Side-chain substitutions in a minibinder directed at a MarR family regulator

A phenylalanine on one of the target's helices lay at the centre of the binding site, with other hydrophobic side chains around it and charged ones toward the rim. The target was a MarR family transcriptional regulator from an unclassified Ammoniphilus, possibly a single domain of it, and the binder was a three-helix protein of 64 residues. All structures and binding changes described here were predicted by a computational model rather than observed.

Target sequence: MSLNQTFMGIVAYELKKRHITIPQAIVLDTIKDRAKTIGDISKAVDLSYSTVSGIIDRLERQELVERFRDVSDKRVVFVRMTEKCLAFHSTDPFMSPDFFQEIFKGMTKEEEDRIVDSLSILQNYLEEHVKLNV

Starting binder sequence: MPSLPREARRVLRRFFKEQLEEAKRRGDTAAAVGIVALRLPQALTQGADPEEIEEIAEEIREVI

In silico complex, binder last:
């Protein structure tokens, strides 16, 4: 199993624990910092307005987001995370805010230094190639 | 032509960047090094564009 497959498996497991799908997680990510219009979300995730609206409908039924609009313009709908979403889920819809902190918690200084050395070796080879050919 | 894997990759790229900045802000060097070390092979297997590769190269330089 490749490193990428292992990592993506962990991500899928975390989403399943939160009872959300990948499209739902993507939409939640776009509004984690502030409320946005459905149009803004549509542009951010590169999905049609109607597709995003359907995802929002499902998230609203789960009580993870809420729609609101000013009385003056019914075409403008804002979407924000609910208190339920903030209280029971990370503001990061893919992984918890401490996801990498927990994964690497047991890493020793010696292990850290070995990874840095490996990255330094790679960087040196790339830089040496640039000097010889540029 | 499934758009879902591409959208997930874009969100993960943004998530990696945010987590790296948070790890650096906290002084969590193990997390910062681990994030950068994981990001490069994932990006290369996904066929990352030159701009993303340059971004990762900068991140490598910051942790070494």
């Amino acid at each position: 199993m490749s490193l990428n497959q292992t990592f993506m498996g962990i991500v899928a497991y975390e989403l399943k624990k939160r009872h959300i799908t990948i499209p739902q997680a993507i939409v939640l990510d776009t509004i984690k910092d502030r409320a946005k219009t459905i149009g803004d979300i549509s542009k951010a995730v590169d999905l049609s307005y109607s597709t995003v609206s359907g995802i929002i409908d499902r998230l609203e039924r789960q009580e993870l987001v809420e729609r609101f609009r000013d009385v003056s313009d019914k075409r403008v709908v804002f979407v924000r995370m609910t208190e339920k979403c903030l209280a029971f889920h990370s503001t990061d819809p893919f992984m918890s805010p401490d996801f990498f902190q927990e994964i690497f918690k047991g890493m020793t200084k010696e292990e850290e230094d070995r990874i840095v050395d490996s990255l330094s070796i790679l960087q040196n080879y790339l830089e040496e190639h640039v000097k010889l050919n540029v | 032509m499934p758009s879902l894997p591409r959208e997930a990759r874009r969100v993960l790229r943004r998530f990696f960047k945010e987590q790296l900045e948070e790890a650096k802000r906290r002084g969590d060097t193990a997390a910062a090094v681990g994030i950068v070390a994981l990001r490069l092979p994932q990006a290369l297997t996904q066929g990352a564009d030159p701009e993303e590769i340059e971004e990762i190269a900068e991140e490598i330089r910051e942790v070494i």

The central phenylalanine was target F100, approached by the binder's first and second helices, while the third helix lay near target L119. All substitutions were in the binder. Each variant was made from, and compared with, the working design, meaning the best design up to that point.

The R14→A + G34→W variant altered an arginine in the first helix, salt-bridged to target D29, and a glycine in the second, which grazed target F104. With these substitutions, the complex was predicted to form far less readily, and no reliable binding arrangement emerged. Alanine cannot form the salt bridge, and tryptophan may have found no room between the helix and the target.

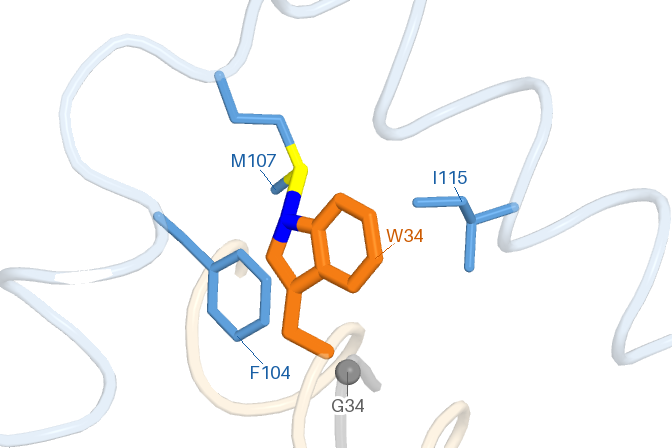
G34→W beside target F104, M107 and I115, with the old side chain in gray, the new one in orange and target residues in blue. The close-ups each come from a single predicted structure, whose polar contacts are dashed; the text goes by what most predictions agree on, which may be fewer bonds.

In T29→S + I64→Q, the threonine had hydrogen-bonded to target E112 from the second helix, and the terminal isoleucine had rested on target V116, L119, S120 and Q123. Predicted binding was essentially unaffected. Serine kept the bond to E112, while glutamine stayed against V116 and hydrogen-bonded to S120 and Q123. Polar bonds apparently compensated for lost packing at the terminus.

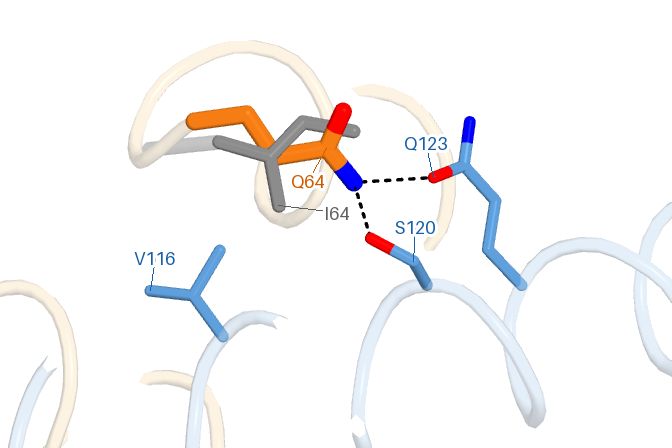
I64→Q with target V116, S120 and Q123, the old binder superposed on the new pose.

L4→A + I64→V shortened the same isoleucine and a loop leucine that lay against target I22. The modelled interaction was preserved. Alanine made no lasting contact, and valine still reached target V116, L119 and S120 but not Q123. Full-length side chains did not seem necessary at either end of the chain.

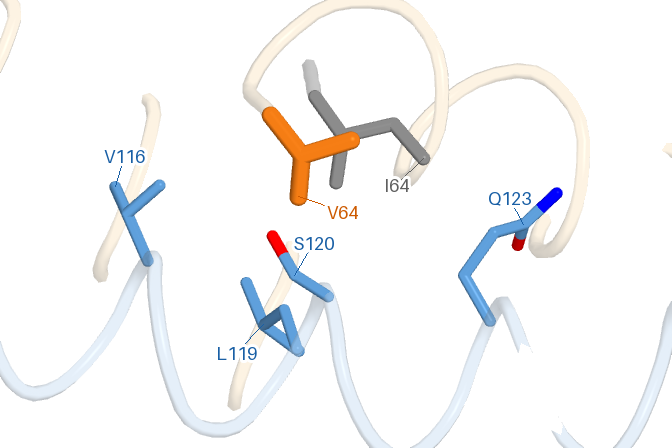
I64→V with target V116, L119, S120 and Q123.

F15→L + I64→Q paired the terminal glutamine with replacement of a first-helix phenylalanine that had nestled against target M95, F99 and F100. Computed binding was on par with that of the working design. Leucine lay against target D92 and F94 instead, and glutamine again bonded to target S120 and Q123. The aromatic ring appeared dispensable, perhaps because a smaller side chain could settle on adjacent surface.

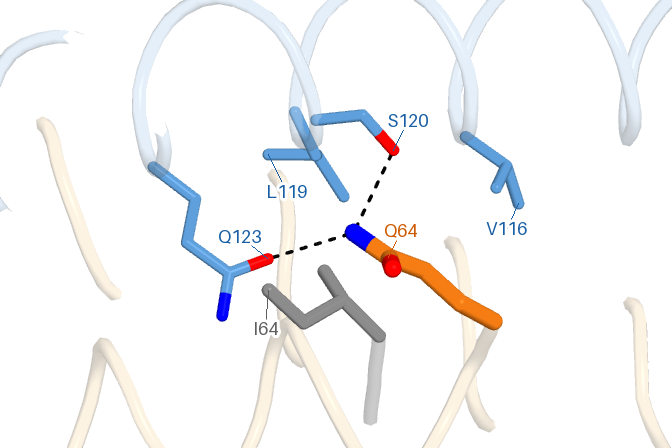
I64→Q in the F15→L variant, with target V116, L119, S120 and Q123.

A30→G + G34→Y changed neighbouring turns of the second helix, where the alanine touched target M107 and the glycine lay just within reach of target F104. The complex was expected to form much less readily, and the model could not place the binder with confidence. Tyrosine may have obstructed the helix's close approach, although a new glycine at position 30 could also have loosened the helix.

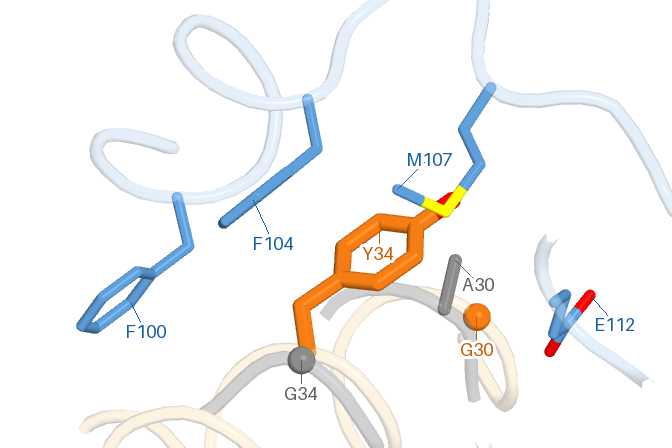
G34→Y and A30→G with target F100, F104, M107 and E112.

R26→L + G34→W combined tryptophan at the glycine near target F104 with replacement of a first-helix arginine hydrogen-bonded to target Q101. Predicted binding was greatly diminished, with no dependable model of the complex. Aromatic residues at position 34 had now given this result with different partner substitutions, making crowding the likeliest common cause. The cost of removing the arginine could not be separated from it.

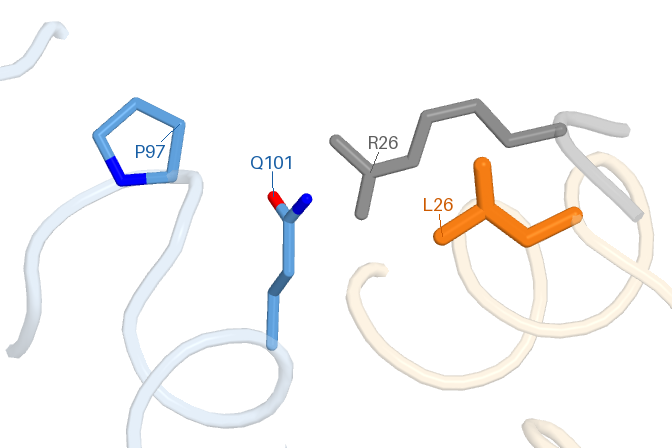
R26→L with target P97 and Q101, the variant superposed on the earlier design's pose.

R10→G + Q19→N affected the first helix, where the arginine had bonded to the backbone of target A44 and V45 and the glutamine had leaned on target F100. The interaction was predicted to be maintained. Glycine had no stable contact, asparagine still met F100, and binder F15 lost touch with target M95. The arginine's bonds probably added little, as is common where water competes for the same groups.

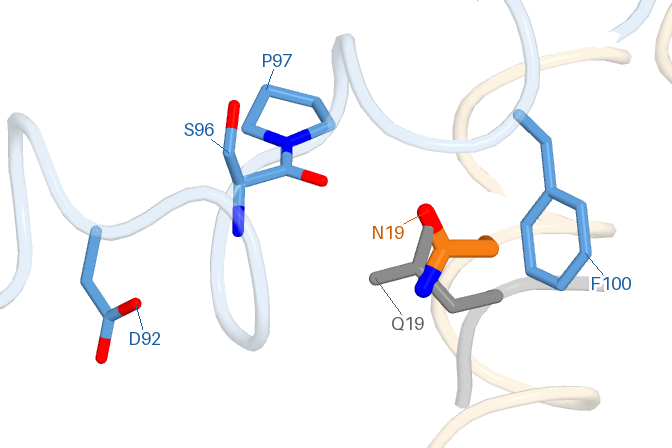
Q19→N with target D92, S96, P97 and F100.

I35→L + I64→V replaced a second-helix isoleucine lying against target F100 and the terminal one on the target's V116–Q123 stretch. Modelled binding was weaker than that of the working design. Leucine still touched F100, but binder F16 no longer did. Since I64→V had been tolerated in another pairing, the likelier cause was leucine's different branching, which may have disturbed the fit around F100.

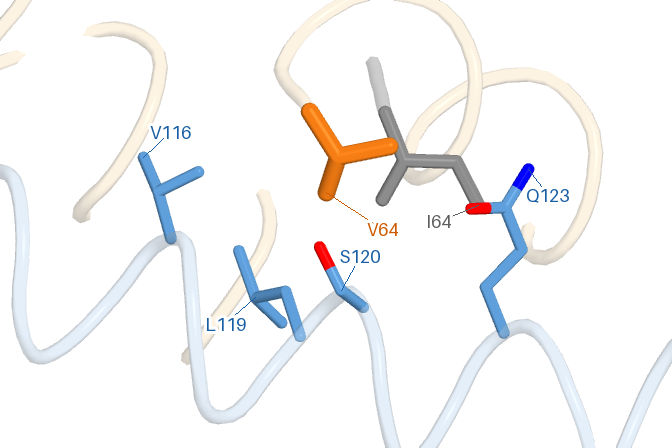
I64→V in the I35→L variant, with target V116, L119, S120 and Q123.

E7→K + I60→D involved a first-helix glutamate close to the like charge of target D46 and a third-helix isoleucine resting on target L119. The complex was predicted to form less readily. Lysine bonded to the backbone of target K43 and lay along A44, V45 and D46, but aspartate had no persistent contact, and binder A30 and V33 lost touch with target M107 and E112, respectively. Losing hydrophobic cover on L119 plausibly outweighed any relief of repulsion.

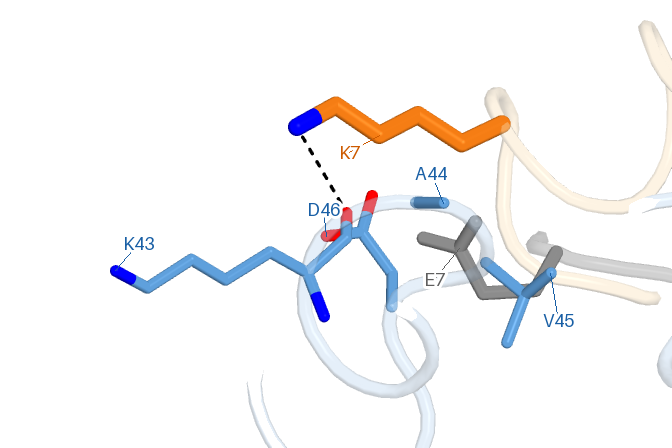
E7→K with target K43, A44, V45 and D46, the old binder superposed on the new pose.

A31→G + I60→V trimmed a second-helix alanine that brushed target F100 and F104, along with the isoleucine on target L119. Computed binding was diminished. Glycine only skimmed F104, and valine scarcely reached L119. Together with the aspartate result, this suggested that position 60 needed both reach and hydrophobicity, though glycine may also have destabilized its helix.

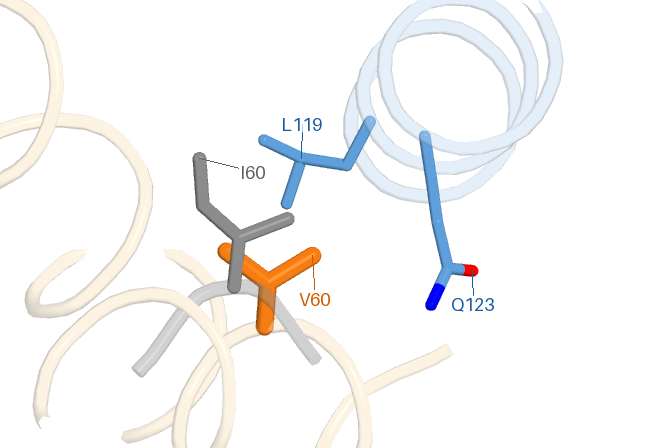
I60→V with target L119 and Q123.

L38→K + I64→V changed a second-helix leucine seated against target L3, F7 and F100, as well as the terminal isoleucine beside target V116 and S120. The predicted interaction was severely weakened, and no trustworthy binding mode remained. Placing a charged amine among nonpolar side chains, without a countercharge, was the probable cause.

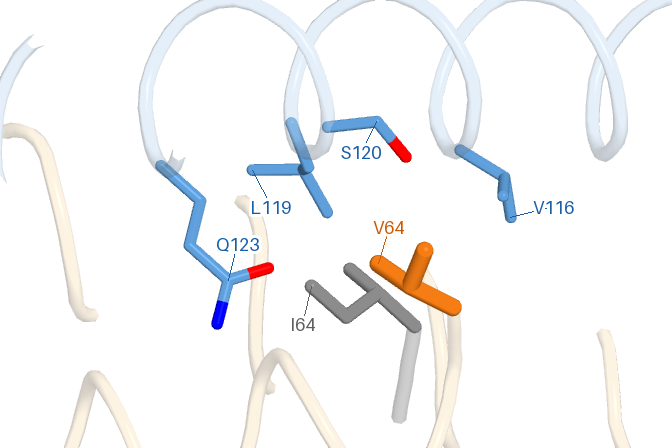
I64→V in the L38→K variant, with target V116, L119, S120 and Q123.

L38→K + I64→N put the same lysine at the contact with target L3, F7 and F100, and asparagine at the terminus. Predicted binding was far weaker than that of the working design, again without a reliable complex. Because position 64 had accepted both polar and nonpolar replacements elsewhere, the shared lysine was the more plausible explanation.

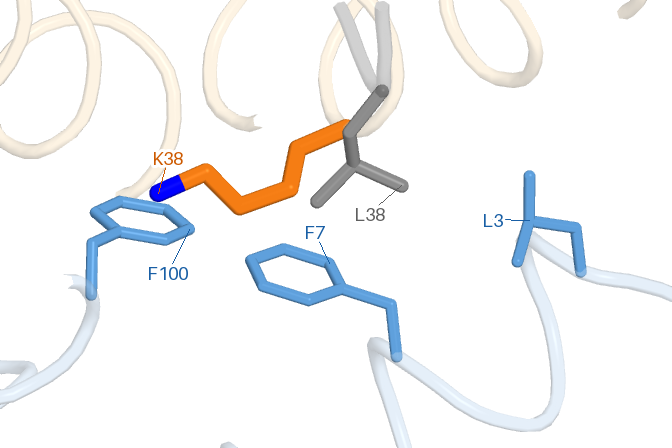
L38→K with target L3, F7 and F100, the variant superposed on the earlier design's pose.

L4→M + A37→V replaced the loop leucine on target I22 and a second-helix alanine in marginal contact with target I115. The complex was expected to form less readily. Methionine found no regular partner, and although valine reached target L119, binder V33 came away from target E112 and V116. As L4→A had been tolerated, the added bulk at position 37 may have been responsible, displacing the helix a turn away.

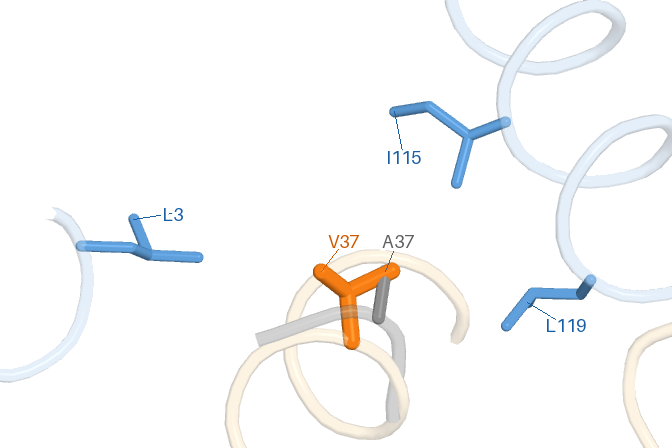
A37→V with target L3, I115 and L119.

R14→Q + T29→E altered the arginine paired with target D29 and the threonine bonded to target E112. Modelled binding was reduced. Glutamine held no steady contact, while glutamate formed a salt bridge with target K109 but sat near the negative charge of E112. The lost arginine pairing, the new repulsion or both could have accounted for the decline.

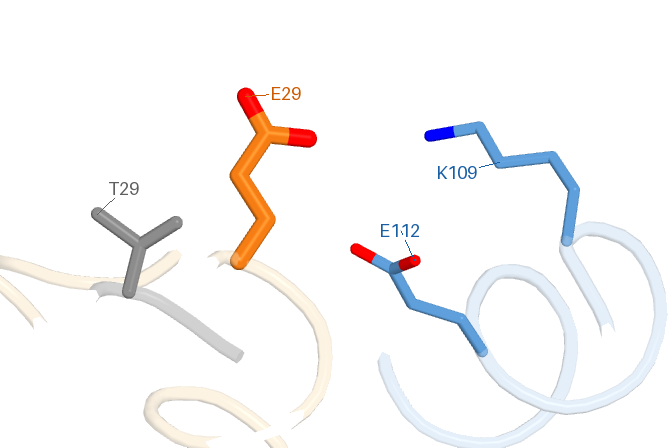
T29→E with target K109 and E112.

F16→Q + T29→S exchanged a first-helix phenylalanine lying against target F7 and F100, together with the threonine at target E112. The computed interaction was about unchanged. Glutamine retained F100 but not F7, and serine kept the bond to E112. Binder R14 gained a salt bridge with target D92, while binder R26 lost its bond to target Q101. These shifts may have balanced out, and a hydroxyl again seemed sufficient at position 29.

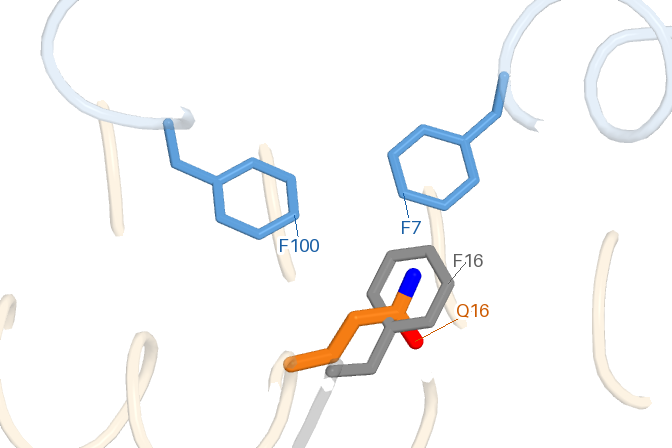
F16→Q with target F7 and F100.

F15→K + Q19→S changed successive turns of the first helix, where the phenylalanine touched target M95, F99 and F100 and the glutamine touched F100. Predicted binding was stronger than that of the working design, and both substitutions were carried forward. Lysine formed salt bridges with target D29 and D92, bonded to the backbone of F94 and lay along F94 and M95, despite the nearby positive charge of target K32. Serine bonded to the backbone of target M95 and fitted against P97 and F100. The lysine probably suited this spot because acidic partners awaited its amine, but its contribution was not isolated from the serine's.

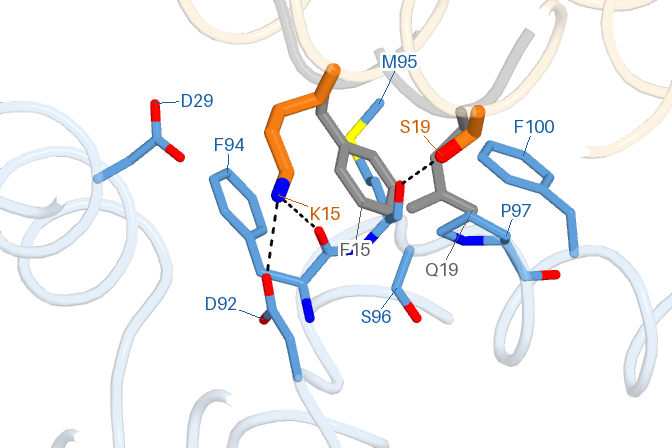
F15→K and Q19→S with target D29, D92, F94, M95, S96, P97 and F100.

R26→K + R61→A was made in this updated design, where R26 paired with target D98 and bonded to Q101, and R61 in the third helix rested on target Q123. The complex was predicted to form less readily. Lysine and alanine made only glancing contact with Q101 and Q123, respectively, and binder K15 lost its hold on target F94. Lysine kept the charge but seemingly could not match arginine's broad hydrogen-bonding group, although truncating R61 may also have mattered.

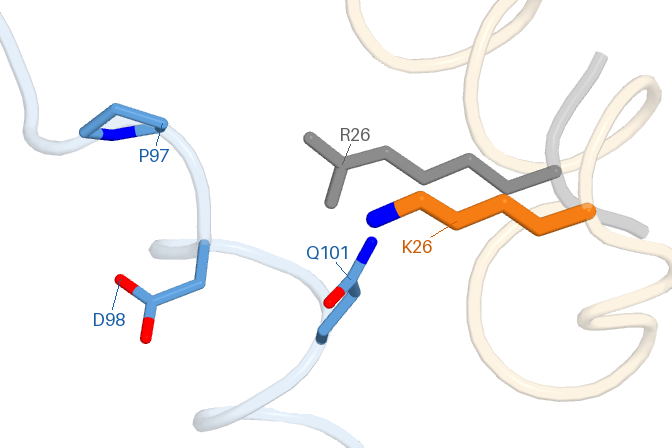
R26→K with target P97, D98 and Q101.

V63→L + I64→Q replaced a third-helix valine that grazed target V116 and L119 and the terminal isoleucine, by then resting on target S120 and Q123. Computed binding was enhanced, and this variant became the working design. Glutamine hydrogen-bonded to S120, leucine only brushed L119, and binder A30 shifted from target M107 to F104. The contacts did not clearly explain the gain. Variants containing I64→Q had previously been neutral, so the leucine or the altered background may have contributed.

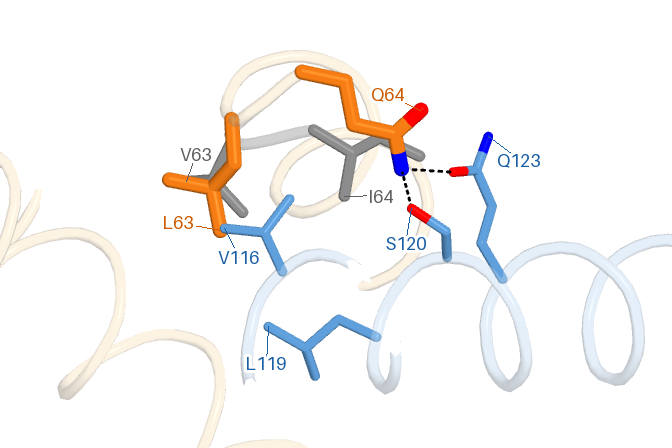
I64→Q and V63→L with target V116, L119, S120 and Q123.

D28→T + V33→S affected a loop aspartate at the fringe of target Q101 and a second-helix valine set against target I115 and V116. The modelled interaction was greatly weakened, with no credible bound arrangement. Serine probably left a hydrophobic patch poorly covered, though the aspartate, just ahead of the second helix, might also have stabilized its start.

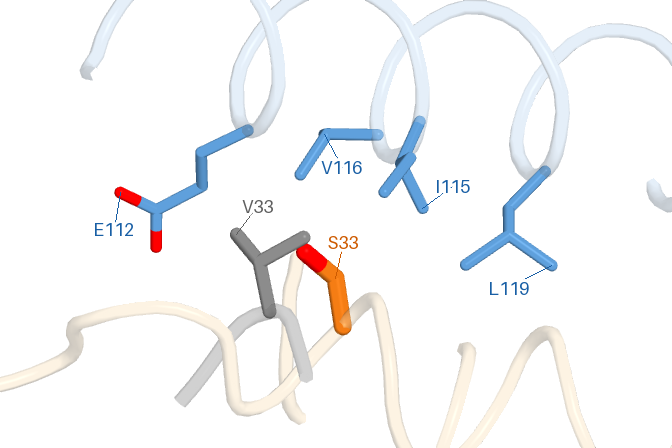
V33→S with target E112, I115, V116 and L119.

The best design overall carried F15→K + Q19→S + V63→L + I64→Q. It was predicted to bind far better than the starting design, and its interface was modelled with confidence.

Final binder sequence: MPSLPREARRVLRRKFKESLEEAKRRGDTAAAVGIVALRLPQALTQGADPEEIEEIAEEIRELQ

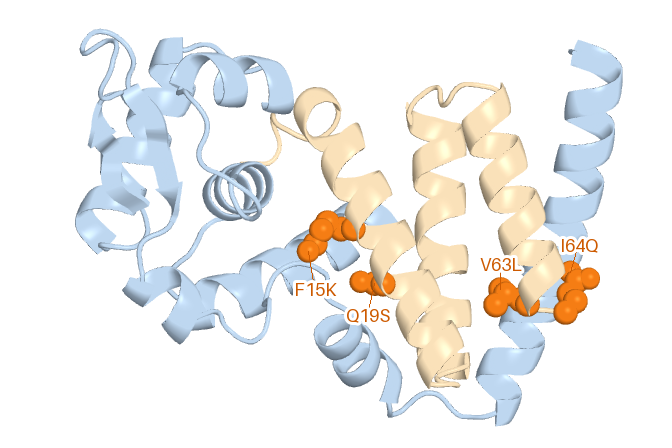
The final complex, with the target in pale blue, the binder in pale orange and side chains differing from the start as orange spheres.

Taken together, the predictions favored a closely fitted hydrophobic centre with complementary polar groups around it, although paired substitutions left individual contributions inferred. In the centre, they favored binder L38 against target L3, F7 and F104, I35 against target F100, V33 against target I115 and V116, and I60 against target L119. Small residues at binder positions 34 and 37 appeared to let the second helix lie close.

Around that centre, the predictions favored binder K15 between target D29 and D92 together with S19 at the target M95 backbone. They also supported keeping R14 at target D29, R26 at target D98 and Q101, and a hydroxyl at binder position 29 facing target E112. At the terminus, L63 with Q64 bonded to target S120 was preferred, while binder positions 4, 10 and 16 appeared permissive. The predictions disfavored aromatic bulk at binder position 34, a charge at 38, a small polar residue at 33, leucine at 35, a shorter or acidic residue at 60, and a carboxylate facing target E112.